# Editing an antibody Fv against a Deinococcus monooxygenase

The target was an antibiotic biosynthesis monooxygenase from Deinococcus, and the binder was an antibody Fv. Every structure and binding effect described here was computed rather than measured.

Target sequence: MILSHGTLTFPAAPLDTARSMMRDLAAQTRTEPGCLLYQVSENLETPGGFIISEQWESMDAMQVHLNQPEVGELVEKVKGMGVNDLSITAWSAGEATKIM

Starting design: VH: EVQLQESGPSLVKPSQTLSLTCSVTGDTNLLTRYSWIRKFPGNKLEYMGYIFYSGYINYHPSLKSRISITRDTSKNQYYLQLNSVTTEDTATYYCASSFGSVWGAGTTVTVSS VL: DIVLTQSPATLSVTPGDSVSLSCRASQSVNRFLHWYQQKSHESPRLLIKYGSERHSGIPSRFSGSGSGTDFTLSINSVETEDFGMYFCQQSRSGVLTFGGGTKLEIK

Predicted structure:
Amino acid sequence: MILSHGTLTFPAAPLDTARSMMRDLAAQTRTEPGCLLYQVSENLETPGGFIISEQWESMDAMQVHLNQPEVGELVEKVKGMGVNDLSITAWSAGEATKIM
Amino acid sequence: EVQLQESGPSLVKPSQTLSLTCSVTGDTNLLTRYSWIRKFPGNKLEYMGYIFYSGYINYHPSLKSRISITRDTSKNQYYLQLNSVTTEDTATYYCASSFGSVWGAGTTVTVSS
Amino acid sequence: DIVLTQSPATLSVTPGDSVSLSCRASQSVNRFLHWYQQKSHESPRLLIKYGSERHSGIPSRFSGSGSGTDFTLSINSVETEDFGMYFCQQSRSGVLTFGGGTKLEIK
Repeated sequence: MILSHGTLTFPAAPLDTARSMMRDLAAQTRTEPGCLLYQVSENLETPGGFIISEQWESMDAMQVHLNQPEVGELVEKVKGMGVNDLSITAWSAGEATKIM
Repeated sequence: EVQLQESGPSLVKPSQTLSLTCSVTGDTNLLTRYSWIRKFPGNKLEYMGYIFYSGYINYHPSLKSRISITRDTSKNQYYLQLNSVTTEDTATYYCASSFGSVWGAGTTVTVSS
Repeated sequence: DIVLTQSPATLSVTPGDSVSLSCRASQSVNRFLHWYQQKSHESPRLLIKYGSERHSGIPSRFSGSGSGTDFTLSINSVETEDFGMYFCQQSRSGVLTFGGGTKLEIK
């Protein structure tokens, strides 16, 4: 299983366009084969900051996601909205342990 | 807007390394990926691999043992190396951005002795 | 590899005709099938993504349909600038593949 953490910051307000775009991305990505979780949240301590939490069945599934034209188009669009800090990191996860 | 231009030799001998450069101009602040794609005689297209601005790379498995894609972000250049070429590698080579929405004009490479 | 088979290999038409180009996948690609156009002496350009979504700036006479293994690109009332090669491409697998192409030519 692959866990992924992404962060990006939209510097300009109002954020309605950013929210709508990120919501649509999440909804669409959840329909992709091998997507187990795709959540977008706003960072309470960073105005305009968004956090992306992802789970994929495999690196192959995440690779298929990264191959989609929509991902490339999104990256260009967020840069056009002033985002210059987009960062996404993925890890190969070991066994899951439920803590709560 | 973003423009892409391929450059490199038009003739390479078998067993040598093919080296090509993709030069990017225009708005270069975009965090996108850059791809290499080739078109064989007979109009067949092959997706060779790509590199993200972050440096993350993906190669077509059939080429993995002899392909290298690298970058120099200070020059906005992306590079293709294909080792141990044969006549089967004769093709027009394109670089492309944004999942193929912007392509270079292509450069034709002939592998011949 | 997922094999994409395009038919016909060549389609000869008169401007004003409406045409359909076929792409069949060797296994399901879900909605992850895209269409490219390449005119003579030009670079390929993206026409349709995800089976049916027109890329920005593409004329409404181009439309796509299908999912799974059978996909169709339709051109309603072909214009003279539409002649050239048309390729389908799948992004369902980590190994991206193109179809062999359909040549649209003037009759």

Numbering runs sequentially along each chain, and binder residues are labelled heavy or light.

The starting design sat across a largely helical stretch of the target, from M59 to K79. The heavy chain's CDR-H2 met target M59, Q63, L66 and N67, while CDR-H1 reached toward E76 and K79. The light chain gathered around target Q68, P69 and E70, touched the loop at E32 and P33, and formed a salt bridge to E73. Each trial edited the incumbent, the best design up to that point.

## Trial 1: heavy N29->K and heavy Y50->R

Heavy N29 made a backbone hydrogen bond to target K79. Heavy Y50 hydrogen-bonded to target Q63 and N67 and lay against the latter. Predicted binding was far weaker, and the incumbent stayed.

No reliable pose emerged. A lysine near K79 could be repelled, and arginine lacks tyrosine's ring, but the edits could not be judged separately.

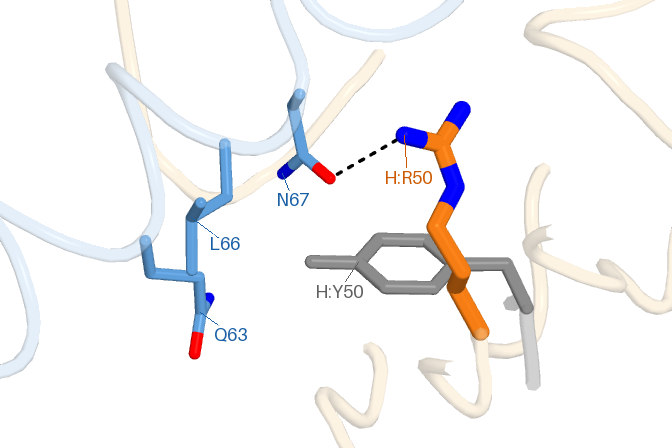
Heavy Y50->R beside target Q63, L66 and N67, with the old side chain gray, the new one orange and target residues blue. Each close-up shows one of several predicted models, with close polar atoms joined by dashes; the text counts only contacts that most of the models share.

## Trial 2: heavy L30->F

Heavy L30, in CDR-H1, rested against target E76. The edit was predicted to be strongly deleterious and was dropped.

The variant could not be placed with confidence. Perhaps the larger, rigid ring did not fit where leucine had.

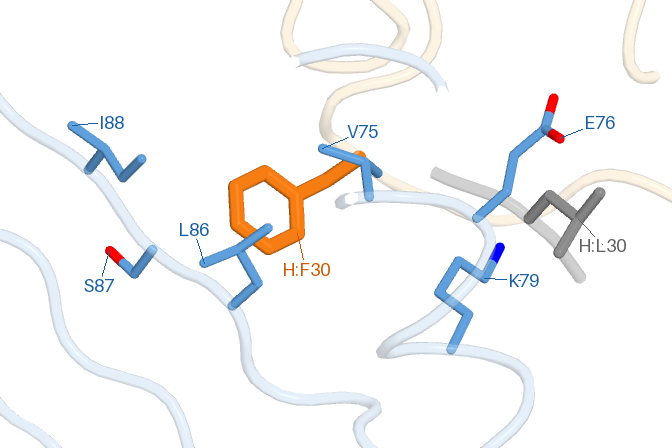
Heavy L30->F, overlaid on the earlier design's pose, with target V75, E76, K79 and L86.

## Trial 3: heavy I57->T

Heavy I57, in CDR-H2, had no lasting contact with the target. Predicted affinity rose, and the variant became the incumbent.

Threonine made no lasting contact either. Elsewhere, heavy N29 packed against target K79, heavy T32 hydrogen-bonded to it, and heavy S98 met E76. Any benefit was presumably indirect.

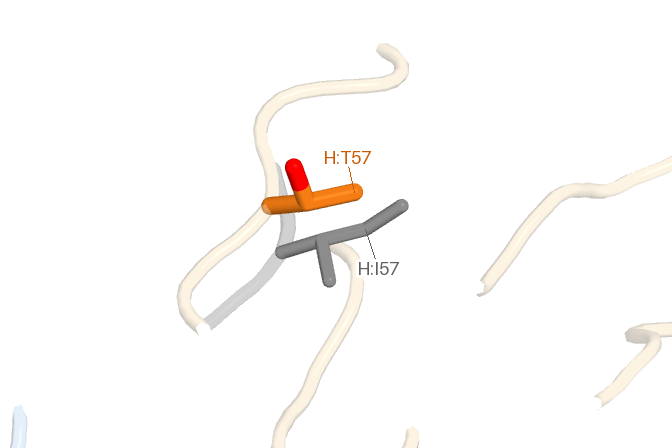
Heavy I57->T, with no target residue near enough to draw.

## Trial 4: light G94->L

Light G94, in CDR-L3, only grazed target V64 and N67. The variant came out ahead in the prediction and was carried forward.

Leucine packed against target D60 and Q63, probably filling space that glycine had left empty along the helix. Heavy R33 also gained a hydrogen bond to the backbone of target N67.

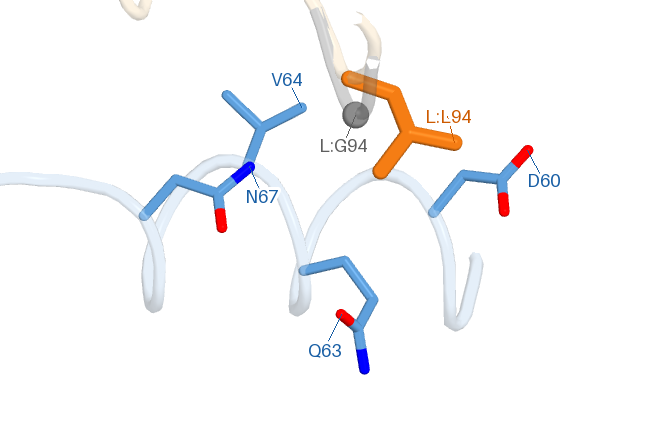
Light G94->L with target D60, Q63, V64 and N67.

## Trial 5: heavy T32->Q

Heavy T32 now brushed target V75 and K79. The edit was predicted to be roughly neutral, so the incumbent stood.

Glutamine merely skimmed target E76 and K79, and heavy R33 lost its bond to the N67 backbone. The longer polar side chain apparently found no useful partner.

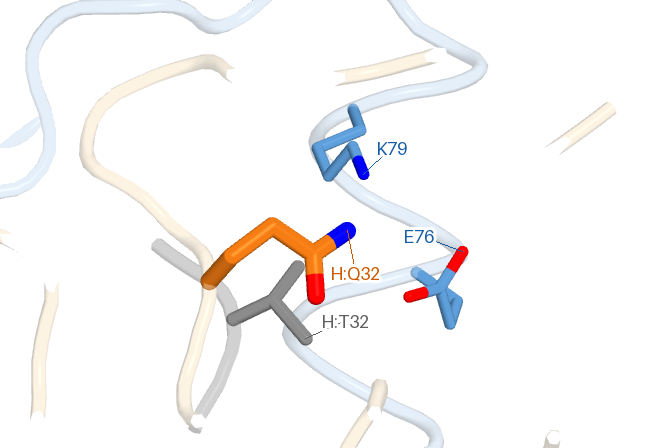
Heavy T32->Q with target E76 and K79.

## Trial 6: heavy Y56->G

Heavy Y56 lay against target M59 and Q63 and hydrogen-bonded to Q63. Predicted affinity fell sharply, and the edit was discarded.

Glycine kept none of these contacts, and light L96 parted from target N67. A new salt bridge between light R31 and target E32 did not compensate. The tyrosine had likely supplied important packing at this end of the helix.

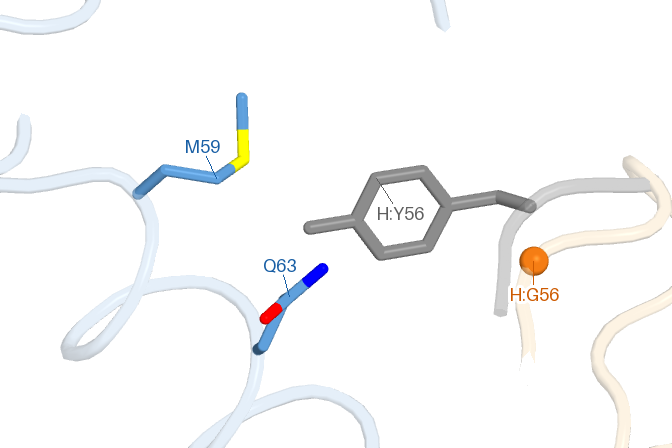
Heavy Y56->G with target M59 and Q63.

## Trial 7: heavy R33->F and light N30->S

Heavy R33 packed against target N67 and hydrogen-bonded to its side chain and to the backbones of L66 and N67. Light N30 had no steady contact. The pair came out behind in the prediction and was not kept.

Phenylalanine preserved the packing but could form none of those bonds, a plausible cause although not an isolated one. Light S30 remained clear of the target, while light E53 came near the like-charged target E70.

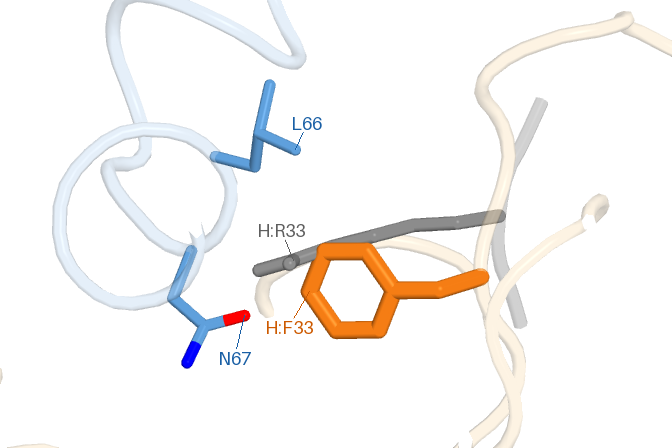
Heavy R33->F with target L66 and N67.

## Trial 8: light S93->R

Light S93 made glancing contact with target V64 and N67. Predicted binding was weaker, leaving the incumbent in place.

Arginine only grazed V64. Heavy R33 lost its bonds to the target backbone, light L94 left target Q63, and light E53 again approached target E70. The bulky side chain may have unsettled its neighbours while adding little.

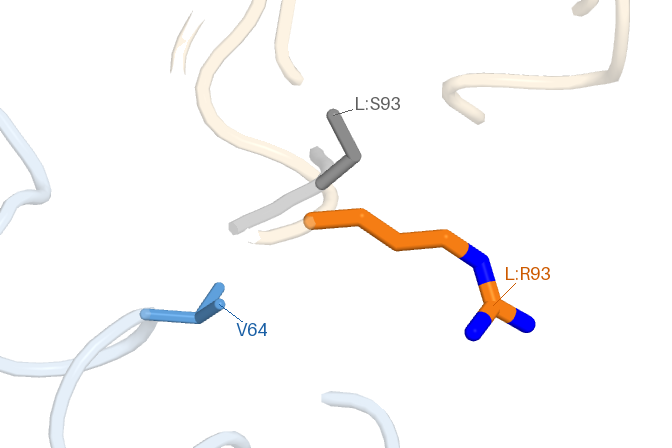
Light S93->R with target V64.

## Trial 9: heavy F99->Y and light Y50->D

Heavy F99, in CDR-H3, pressed against target N67, Q68, P69 and G72. Light Y50 covered target P69 and E70 and hydrogen-bonded to the E70 backbone. Together the edits were predicted to be highly deleterious, and both were dropped.

There was no dependable pose to inspect. Aspartate would remove a ring and put negative charge near E70, and the added hydroxyl at heavy 99 might have lacked room.

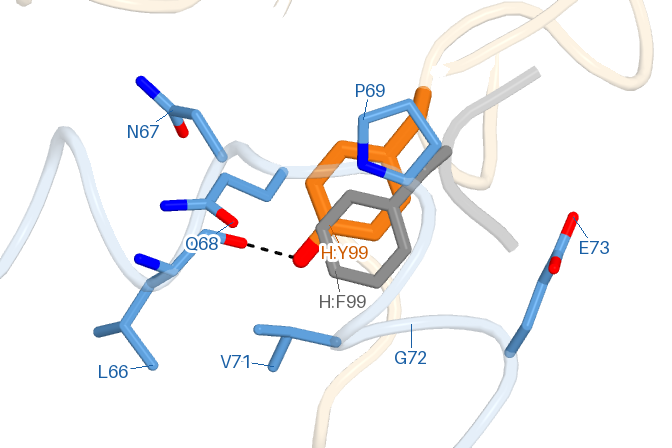
Heavy F99->Y with target L66 through P69 and V71 through E73.

## Trial 10: heavy N58->D and light H55->N

Heavy N58 hydrogen-bonded to target Q63, and light H55 just reached target E73. The variant finished far behind in the prediction and was set aside.

Neither new residue held a contact, and heavy R33 lost its bond to the target N67 backbone. Aspartate cannot donate a hydrogen bond as asparagine does, which may have mattered, though the light edit could also have contributed.

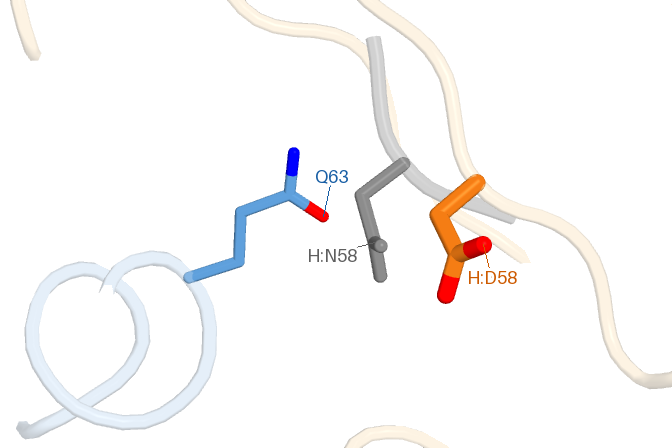
Heavy N58->D with target Q63.

## Trial 11: heavy T32->Y and light F32->Y

Heavy T32 lay at the fringe of target V75 and K79, while light F32 packed against target E32, P33 and Q68. Predicted binding was stronger, and both edits entered the incumbent.

Heavy Y32 packed against target G72 and V75 and hydrogen-bonded to the L66 backbone. Light Y32 retained target P33 and Q68. The new heavy-chain contacts offer the likelier explanation, since a ring can lie close to a helix at a glycine, but neither edit was tested alone.

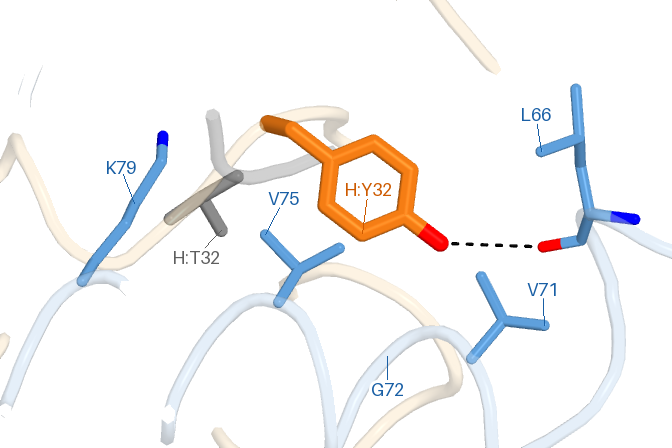
Heavy T32->Y with target L66, V71, G72, V75 and K79.

## Trial 12: heavy N29->S and light H34->N

Heavy N29 still bonded through its backbone to target K79, and light H34 rested on target P69. Predicted affinity fell, and the incumbent was retained.

Both contacts survived and others appeared, including a hydrogen bond from heavy S98 to target E76. The contacts did not explain the decline.

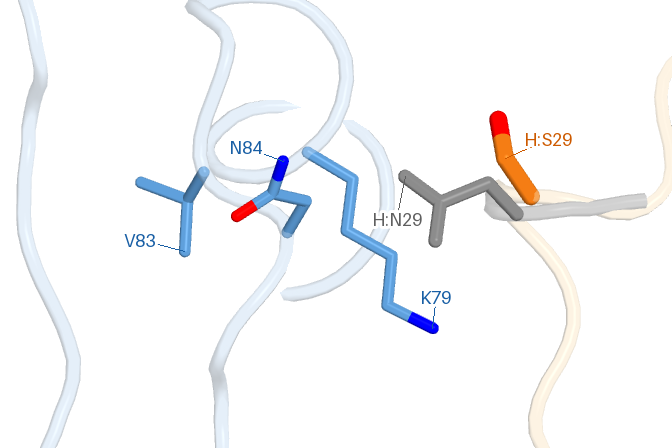
Heavy N29->S with target K79, V83 and N84.

## Trial 13: heavy Y32->W and heavy Y56->K

Heavy Y32 covered target G72 and V75 and bonded to the L66 backbone. Heavy Y56 leaned on target Q63. The prediction put this variant behind, so it was not adopted.

Tryptophan kept only V75, while lysine still met Q63. Heavy Y50 lost its bond to Q63, and light L96 left target N67. Tryptophan may have fitted the helix less well than tyrosine, although the lysine could share responsibility.

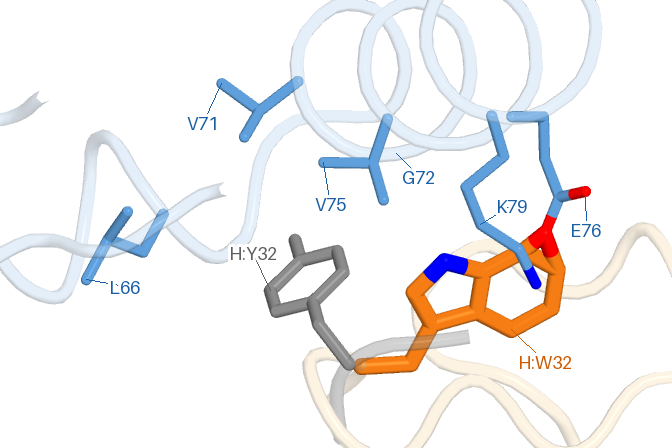
Heavy Y32->W with target L66, V71, G72, V75, E76 and K79.

## Trial 14: light K49->H and light L94->Q

Light K49, a framework residue, packed against target E73 and formed a salt bridge with it. Light L94 lay against target Q63. Predicted binding was much weaker, and the pair was rejected.

The binder shifted, bringing light H49 to target P33 and leaving light Q94 faintly touching target A27 and T31. Losing the charge pair, the leucine packing or both may have released the earlier pose.

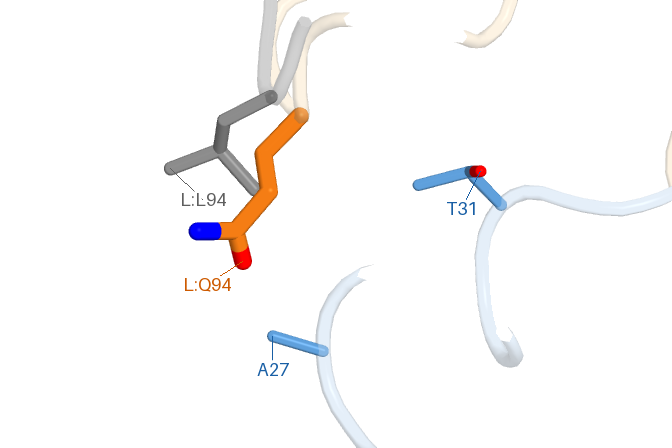
Light L94->Q with target A27 and T31, the old binder overlaid on the new pose.

## Trial 15: heavy R33->Q and heavy F99->P

Heavy R33 packed against and hydrogen-bonded to target N67, while heavy F99 now rested on target G72. The pair was predicted to be beneficial and became the incumbent.

Glutamine kept a hydrogen bond to N67, which phenylalanine had not. Proline packed against target G72, V75 and E76. Heavy L30 gained target V75 and L86, and heavy D27 gained a backbone bond to target K79, though heavy Y50 lost its bond to Q63. The smaller residues may have let the heavy chain settle closer, but their contributions were not separated.

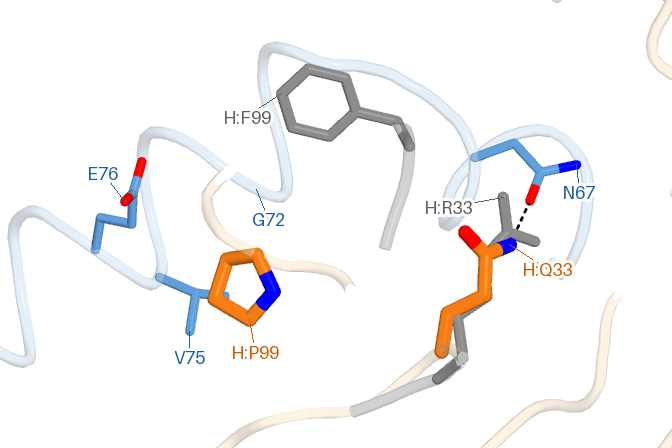
Heavy F99->P and heavy R33->Q with target N67, G72, V75 and E76, the old binder overlaid on the new pose.

## The resulting design

The best design combined heavy T32->Y, R33->Q, I57->T and F99->P with light F32->Y and G94->L. Its predicted binding was far stronger than the starting design's, and its interface was modelled with confidence.

Final design: VH: EVQLQESGPSLVKPSQTLSLTCSVTGDTNLLYQYSWIRKFPGNKLEYMGYIFYSGYTNYHPSLKSRISITRDTSKNQYYLQLNSVTTEDTATYYCASSPGSVWGAGTTVTVSS VL: DIVLTQSPATLSVTPGDSVSLSCRASQSVNRYLHWYQQKSHESPRLLIKYGSERHSGIPSRFSGSGSGTDFTLSINSVETEDFGMYFCQQSRSLVLTFGGGTKLEIK

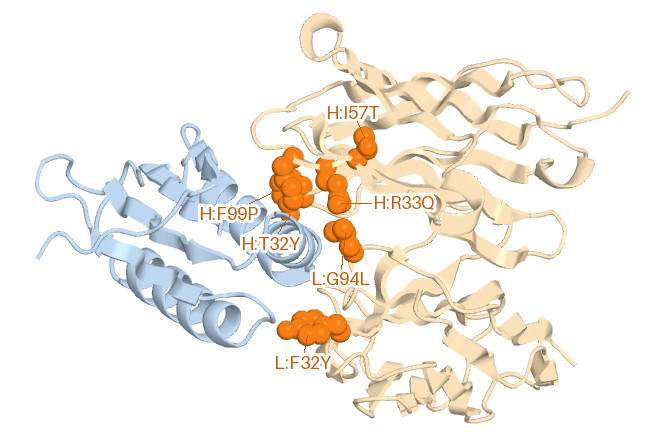
The whole final complex, with the target pale blue, the binder pale orange and side chains that differ from the start as orange spheres.

## What the predictions favored

Around target Q63 and N67, the predictions favored hydrogen-bonding side chains, finally heavy Q33, Y50 and N58. Packing flanked them, with heavy Y56 on target M59, heavy F52 on Q63 and L66, and light L94 along D60, Q63 and V64. The surface at target G72 and V75 suited heavy Y32 and the compact heavy P99, with heavy L30 extending to L86.

Rings at light 32, 34 and 50 covered target Q68 through E70. Opposite charges paired light K49 with target E73, light R31 with E70, and heavy D27 with K79, although light E53 remained near the like-charged E70.

The clearest things to avoid, each predicted to be deleterious alone, were phenylalanine at heavy 30, glycine at heavy 56 and arginine at light 93. Paired edits suggested, less firmly, preserving the hydrogen bonds to target Q63 and N67, the ring over P69 and E70, and the positive charge facing E73.